User: The target is a ParB-like nuclease domain protein: MSFPPVLPNAKGAPVLWDPRQLISSFEDGNEHGWHEELQFLWFDDRERTMKLLDEVGNVGRIMEPVTVGHDRRVWDGHHRIAVALALSLPVPVVFAEEQEPSE

The starting nanobody, numbered sequentially like the target, is: EVQLVESGGGLVQAGGSLRLSCAASGFTFNGYLTYWYRQAPGKQRVVVASIYDNGSARYSNSVKGRFTISRDNAKNTVYLQMNSLKPEDTAVYYCARIERVEGRAIVHWGQGTQVTVSS

Predicted starting complex, target first:
């Protein structure tokens, strides 16, 4: 499957996304759907998510990029997306380069 | 050199248990998640479980309550304890980890280990 959604990221140059557009464009990667994933993050993983909310609220922006795979799934950054949705902040995004699993 | 090596697969009867291991070497510790994925015959590779370097874990709905992911930082190894195995758990299981290099995110896969659950 070929999927560069907007632009492939250059080294060290993440692209900022509206978090609502991000979750409508990419799957959560855990086969939950974003509704269930966000419920997990805010309720089952609450302490970690609340700590990040406080930290980001103090800084005023999300610094570390979310990682999206070329398969249209979020590989890393689920807590940052949850916090970005809550605070209406943009999310920096990079696209993962897959090491080919060829043998 | 970055390597992920899975082990612990095999043939087991339904209701049984297996413990998979994913030994990592050659990574600088700038990865955020280690994943277990599985690929059943004729199907896409799908996520099973994931664990952050600090131990926070997540599971797909199909394995929640039956599988447990854990890590041993001293051995740089991630485990997948699989209990109450079902024939539908039959798949090749892969571990994967993200490596960050100069702002890039590179996903590394292991070779896979076969799990076969007989009814």
């Amino acid at each position: 499957m070929s999927f560069p959604p907007v632009l492939p990221n250059a080294k060290g140059a993440p692209v900022l996304w509206d978090p609502r557009q991000l979750i409508s464009s990419f799957e959560d990667g855990n086969e939950h759907g974003w509704h269930e994933e966000l419920q997990f993050l805010w309720f089952d993983d609450r302490e970690r998510t609340m700590k990040l909310l406080d930290e980001v609220g103090n800084v005023g922006r999300i610094m570390e990029p979310v990682t999206v795979g070329h398969d249209r799934r979020v590989w890393d950054g689920h807590h940052r997306i949850a916090v970005a949705l809550a605070l209406s902040l943009p999310v920096p995004v990079v696209f993962a380069e897959e090491q080919e699993p060829s043998e | 050199e970055v390597q992920l090596v899975e082990s612990g697969g095999g043939l087991v009867q339904a209701g049984g248990s297996l413990r998979l291991s994913c030994a990592a070497s050659g990574f600088t510790f700038n990865g955020y998640l280690t994943y277990w994925y599985r690929q059943a015959p004729g199907k896409q590779r799908v996520v099973v479980a994931s664990i952050y370097d600090n131990g926070s874990a997540r599971y797909s709905n199909s394995v929640k309550g039956r599988f447990t992911i854990s890590r041993d930082n001293a051995k740089n190894t991630v485990y997948l304890q699989m209990n109450s195995l079902k024939p539908e758990d039959t798949a090749v299981y892969y571990c994967a980890r993200i490596e960050r290099v100069e702002g890039r995110a590179i996903v590394h896969w292991g070779q896979g280990t076969q799990v076969t659950v007989s009814s």

All structures and binding outcomes here are computed predictions, not assay measurements.

The first trial makes the nanobody swaps Y35I and H108L. Is it better, worse or a tie?

Reply: Worse, by prediction. In the parent sequence, meaning the best design so far, Y35 in CDR1 lies against target W75 and hydrogen-bonds to its backbone, while H108 in CDR3 rests on target Q99. Isoleucine lacks tyrosine's hydroxyl and ring, which may matter, but the variant has no reliable pose to check.

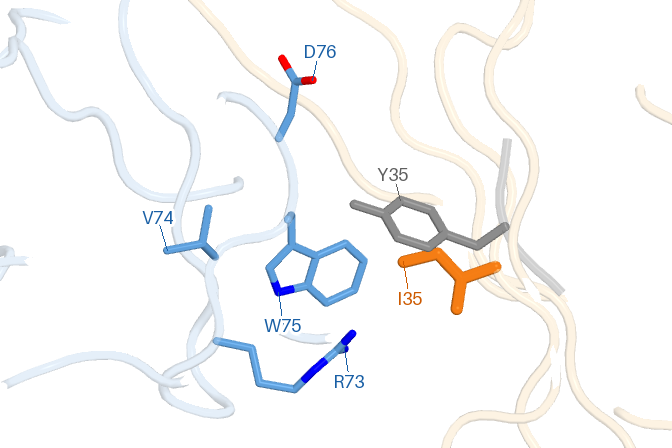
Y35I is shown with the old side chain gray, the new one orange, and target R73, V74, W75 and D76 blue. Throughout, dashed lines are the polar contacts of just the one model drawn; the description keeps to bonds found in a majority of the models.

User: I only have budget for variants that improve binding. Does Y32R with G103V and H108A qualify?

Reply: It doesn't; predicted binding drops sharply. Y32 in CDR1 only grazes target E64, and G103 in CDR3 brushes target G12 and V94. Valine may restrict the loop, and alanine may lose H108's contact with target Q99, but the new contacts are uncertain.

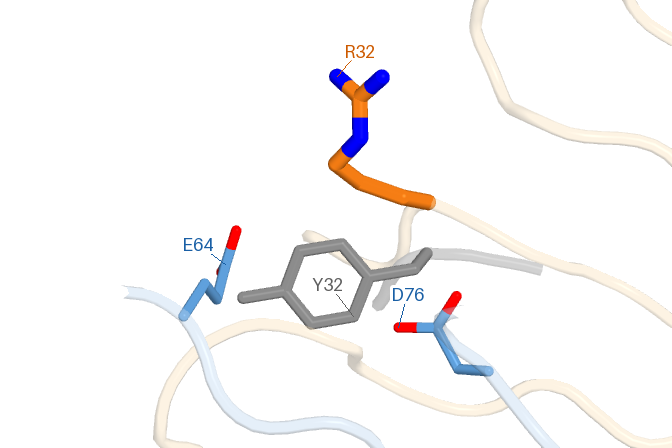
Y32R is overlaid on the parent sequence's pose, near target E64 and D76.

User: Is it correct that R58N with I106Y and V107H outperforms the parent sequence?

Reply: No; it is predicted to underperform badly. R58 in CDR2 forms a salt bridge with target E37 and leans on target F40. In CDR3, I106 makes little contact, while V107 sits against target W75 and pairs backbones with target E97 and Q99. No dependable pose emerges; lost charge and crowding are both plausible causes.

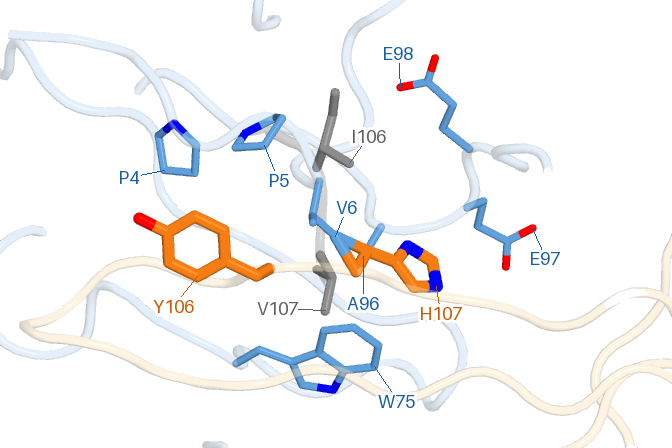
V107H and I106Y appear with target residues including W75, E97 and E98.

User: How would you tag E102Q with R104Y: better, worse or tie?

Reply: Worse, as modelled. Of these CDR3 residues, E102 has no lasting contact, whereas R104 forms a salt bridge with target E97. Neutral tyrosine cannot supply that charge pairing, a possible cause, although the variant's placement is unresolved.

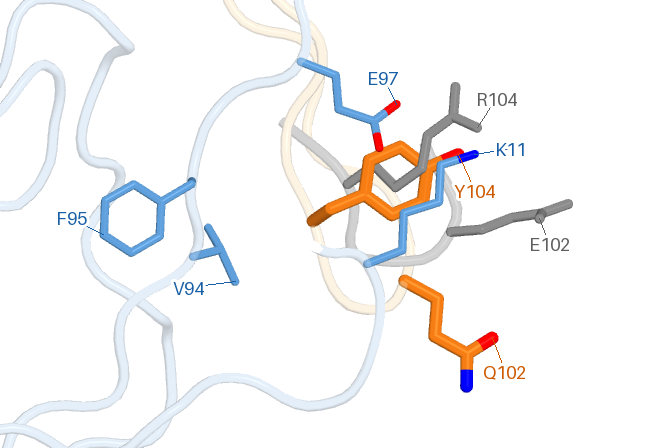
R104Y and E102Q appear with target K11, V94, F95 and E97.

User: Does Y35D with Y52T and I98Q earn a place in my budget?

Reply: It doesn't; expected binding falls steeply. Y35 and CDR3's I98 both lie against target W75, with I98 also meeting target T67. Y52 in CDR2 skims target D76 through H79. Polar replacements probably cover the tryptophan ring poorly, though there is no trustworthy pose to confirm it.

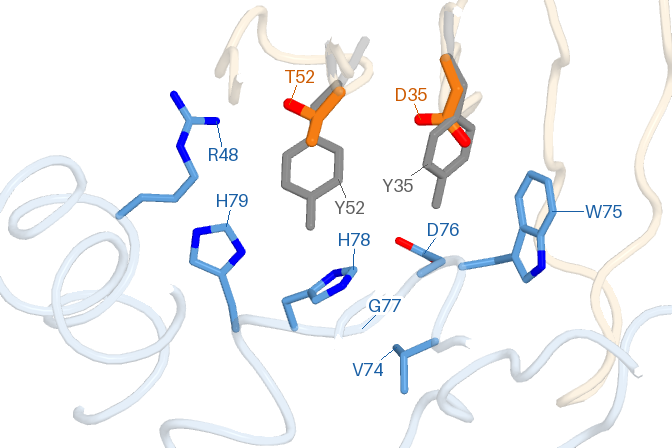
Y52T and Y35D are overlaid on the parent sequence's pose, near target R48, W75, D76 and H79.

User: Does E102G with A105I outperform the parent sequence?

Reply: No; it is predicted to underperform. E102 has no stable partner, but A105 in CDR3 nestles against target T67 and shares a backbone hydrogen bond with target E97. Branched isoleucine may disturb that close approach, or glycine may loosen the loop. The new contacts cannot be assigned.

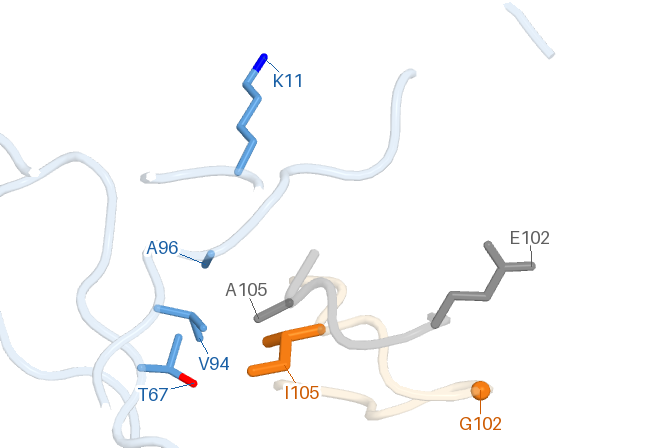
A105I and E102G appear with target K11, T67, V94 and A96.

User: Which tag fits Y32H with S50H and A105L?

Reply: Worse, in the prediction. Y32 and CDR2's S50 only brush target E64 and N30, respectively. The variant cannot be placed reliably, but it again enlarges A105 beside target T67, which suggests limited room there without excluding a cost from either histidine.

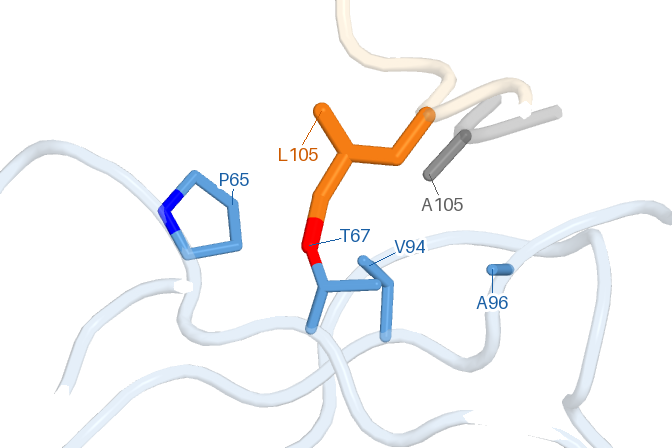
A105L appears with target P65, T67, V94 and A96.

User: Does R104D with V107W qualify for the budget?

Reply: It doesn't; computed binding goes far down. R104D replaces the positive partner of target E97 with a like charge, and V107W puts a large ring where compact valine meets target W75. Repulsion and crowding are reasonable inferences, though the variant has no settled pose.

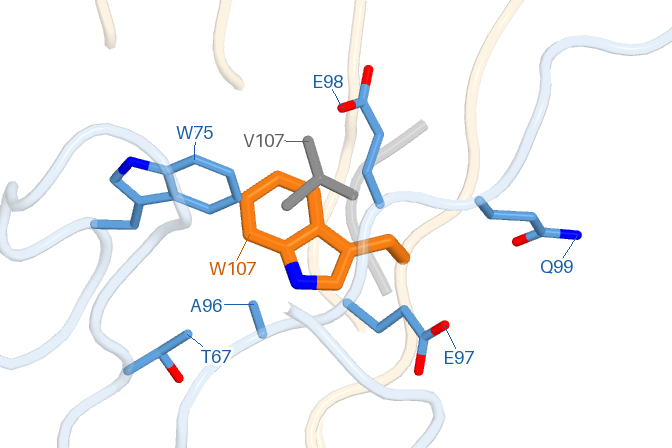
V107W appears with target T67, W75, E97 and Q99.

User: Is it correct that N54W with R58K and A105Y beats the parent sequence?

Reply: No; it is predicted to fall far short. N54 in CDR2 hydrogen-bonds to target R48, R58 pairs with target E37, and A105 adjoins target T67. Lysine keeps the charge with less reach, while the aromatics add considerable bulk. With the new pose uncertain, any of them could be responsible.

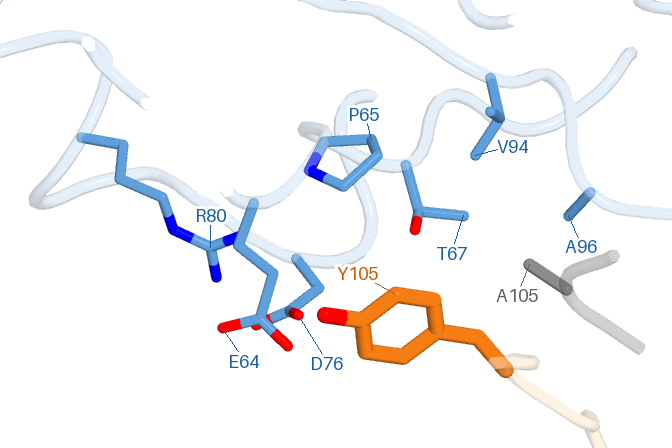
A105Y is overlaid on the parent sequence's pose, near target P65, T67, D76 and V94.

User: Tag Y52Q with R100K: better, worse or tie?

Reply: Better, by prediction, so both swaps enter the parent sequence. R100 in CDR3 hydrogen-bonds to target T67 and the backbone of target P65, and forms a salt bridge with target D76. K100 gives up those hydrogen bonds but bridges both target E64 and D76, still near the target's positive R80. Lysine may fit this acidic pair better, though the swaps are not tested separately. Q52, like Y52, makes only glancing contact. Elsewhere, R58 gains a hydrogen bond to target H32, and I98 leaves target T67.

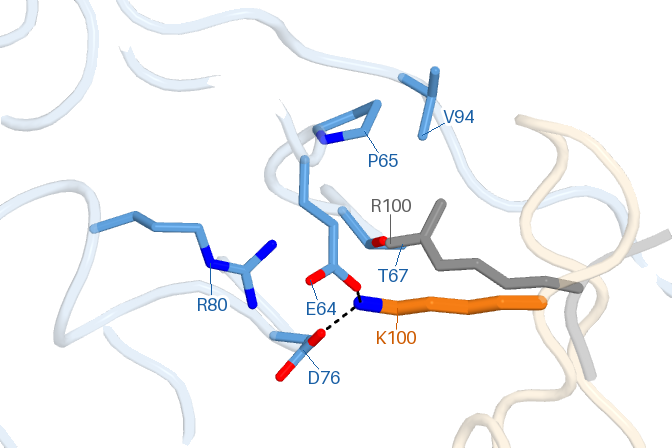
R100K appears with target E64, P65, T67, D76 and R80.

User: Does S50T with R104N make the budget?

Reply: It doesn't; predicted binding plunges. In the current parent sequence, S50 hydrogen-bonds to target N30 and R104 pairs with target E97. The variant's contacts are unresolved, but every replacement of R104 so far removes its positive charge and accompanies a loss, suggesting that the salt bridge matters.

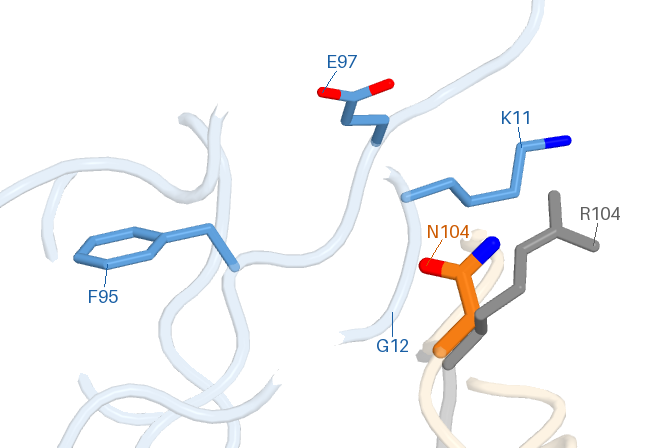
R104N appears with target K11, G12, F95 and E97.

User: Does N54D with H108N outperform the parent sequence?

Reply: No; predicted performance is on par, so neither swap is kept. D54 turns a faint contact with target R48 into a salt bridge, and N108 rests on target Q99 as histidine does. Around target W75, framework Y37 trades packing for a hydrogen bond, binder L33 gains contact and binder A96 loses it. These changes may cancel out.

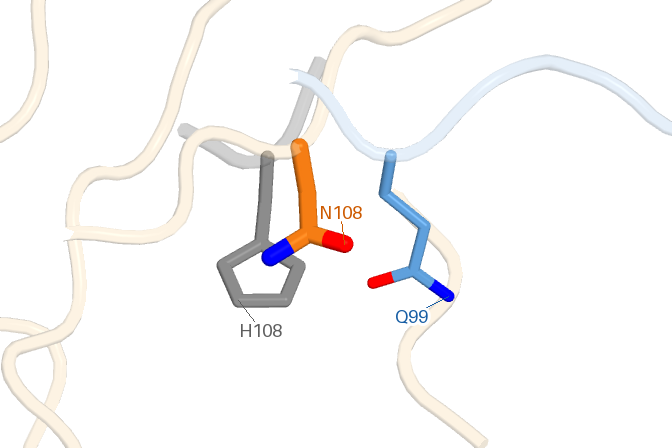
H108N appears beside target Q99.

User: What is the tag for Y59R with G103D and H108N?

Reply: Better, as computed, and all three carry forward. R59 in CDR2 keeps Y59's backbone hydrogen bond to target H32. D103 settles against target P14, whereas glycine only brushes target G12 and V94. N108 stays on target Q99, and V107 gains contact with target E98. Since H108N also appears in the tie, the other swaps may matter more, but neither is isolated.

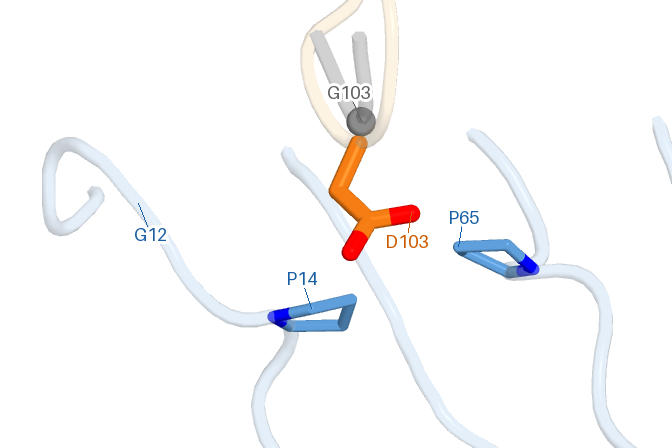
G103D appears with target G12, P14 and P65.

User: Does Q52Y with N54D and D103G qualify?

Reply: It qualifies; predicted binding goes up, and this becomes the parent sequence. Where Q52 skims target D76, the restored tyrosine lies against it and hydrogen-bonds to it, a plausible source of the gain. D54, like asparagine, hardly reaches target R48 here. G103 gives up target P14, so that contact seems dispensable, and framework V47 picks up target R73.

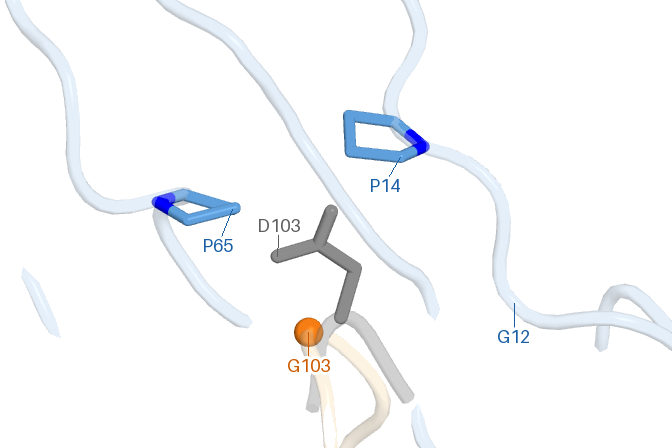
D103G appears with target G12, P14 and P65.

User: Is it correct that S50T with R59Y and K100M outperforms the parent sequence?

Reply: No; it is predicted to underperform by a wide margin. T50 and Y59 preserve the hydrogen bonds to target N30 and H32. Neutral M100, however, loses lysine's salt bridges to target E64 and D76, and Y52 no longer hydrogen-bonds to the latter. Those losses likely outweigh a new salt bridge between D54 and target R48.

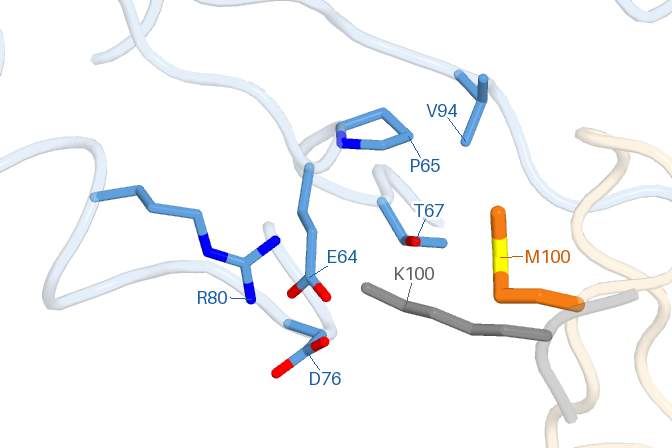
K100M appears with target E64, P65, T67, D76 and V94.

User: Better, worse or tie for L33V with D54E and N108Q?

Reply: Far worse, by prediction. In CDR1, L33 grazes target W75 and D76, while valine grazes only the former. E54 loses aspartate's faint contact with target R48, and Q108 remains on target Q99. Elsewhere, Y35, V47 and framework N61 lose contact with target G29, R73 and H32, respectively. The small changes at the swapped sites do not explain so large a drop.

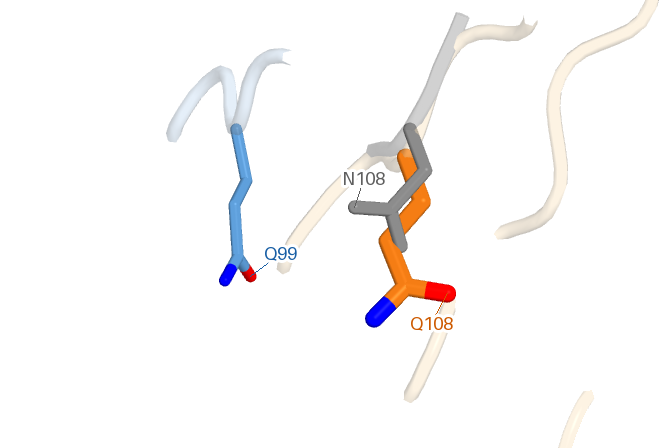
N108Q appears beside target Q99.

User: Is L33I with S56G and A105V one for the budget?

Reply: It isn't; modelled binding declines sharply. G56 in CDR2 loses serine's hydrogen bond to target R48. I33 meets target D76 more fully, and V105 keeps alanine's contacts while adding target A96. Yet Y37 loses its hydrogen bond to target W75, and Y52 its packing against target D76, so the branched side chains may shift the wider interface.

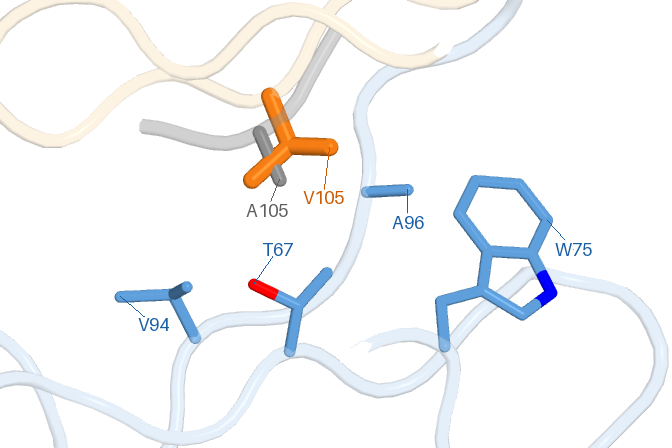
A105V appears with target T67, W75, V94 and A96.

User: Does R59Y with V107L and N108H beat the parent sequence?

Reply: No; its predicted binding is much weaker. Each position keeps its partners: target H32 for Y59, target W75 and E97 through Q99 for L107, and target Q99 for H108. Those contacts leave the loss unexplained. Farther away, Y35 and V47 leave target G29, and Y37 trades its hydrogen bond to target W75 for packing, hinting at altered seating.

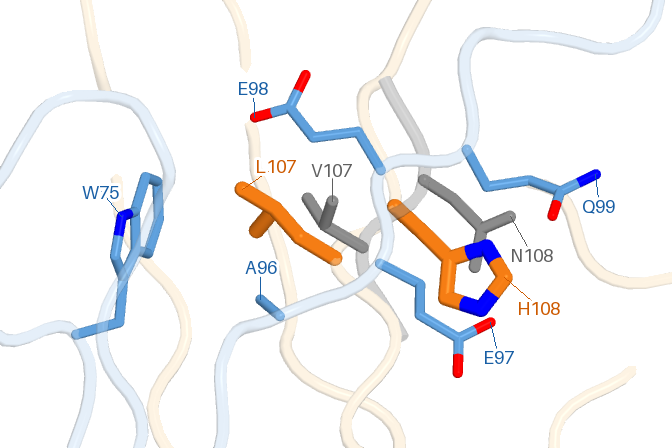
V107L and N108H appear with target W75, E97, E98 and Q99.

User: Which design is best overall, and what does this target want from a binder?

Reply: The best carries N54D, Y59R, R100K and H108N, has a confidently modelled interface, and is predicted to bind far better than the start: EVQLVESGGGLVQAGGSLRLSCAASGFTFNGYLTYWYRQAPGKQRVVVASIYDDGSARRSNSVKGRFTISRDNAKNTVYLQMNSLKPEDTAVYYCARIEKVEGRAIVNWGQGTQVTVSS

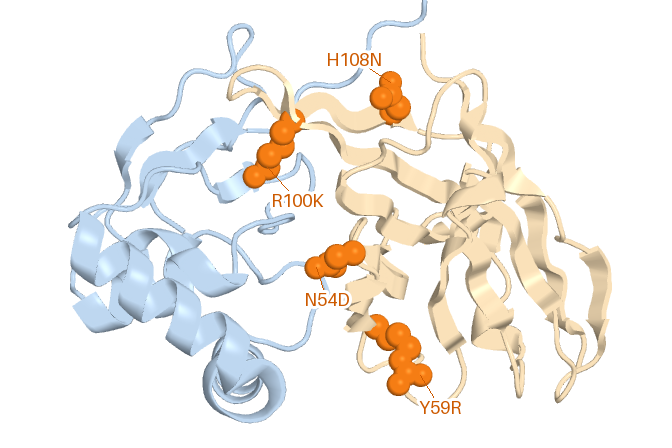
The whole final complex shows the target pale blue, the binder pale orange, and side chains that differ from the start as orange spheres.

The predictions favor surrounding target W75 with hydrogen-bonding tyrosines at binder positions 35 and 37 and aliphatic side chains at 98 and 107. They favor positive charges facing the target's acids: K100 for target E64 and D76, R104 for target E97, and R58 for target E37. Binder Y32 and Y52 add hydrogen bonds to target D76, while the small hydroxyl residues S50 and S56 reach target N30 and R48.

Where CDR3 pairs backbones with target E97 and Q99, compact A105 and V107 are preferred. R59 and N108 accompany the best designs, though their contacts do not show why. Because swaps always come in groups, each preference is an inference. The predictions argue against removing those positive charges, putting aspartate or glutamine in place of Y35 and I98, or enlarging binder positions 105 and 107.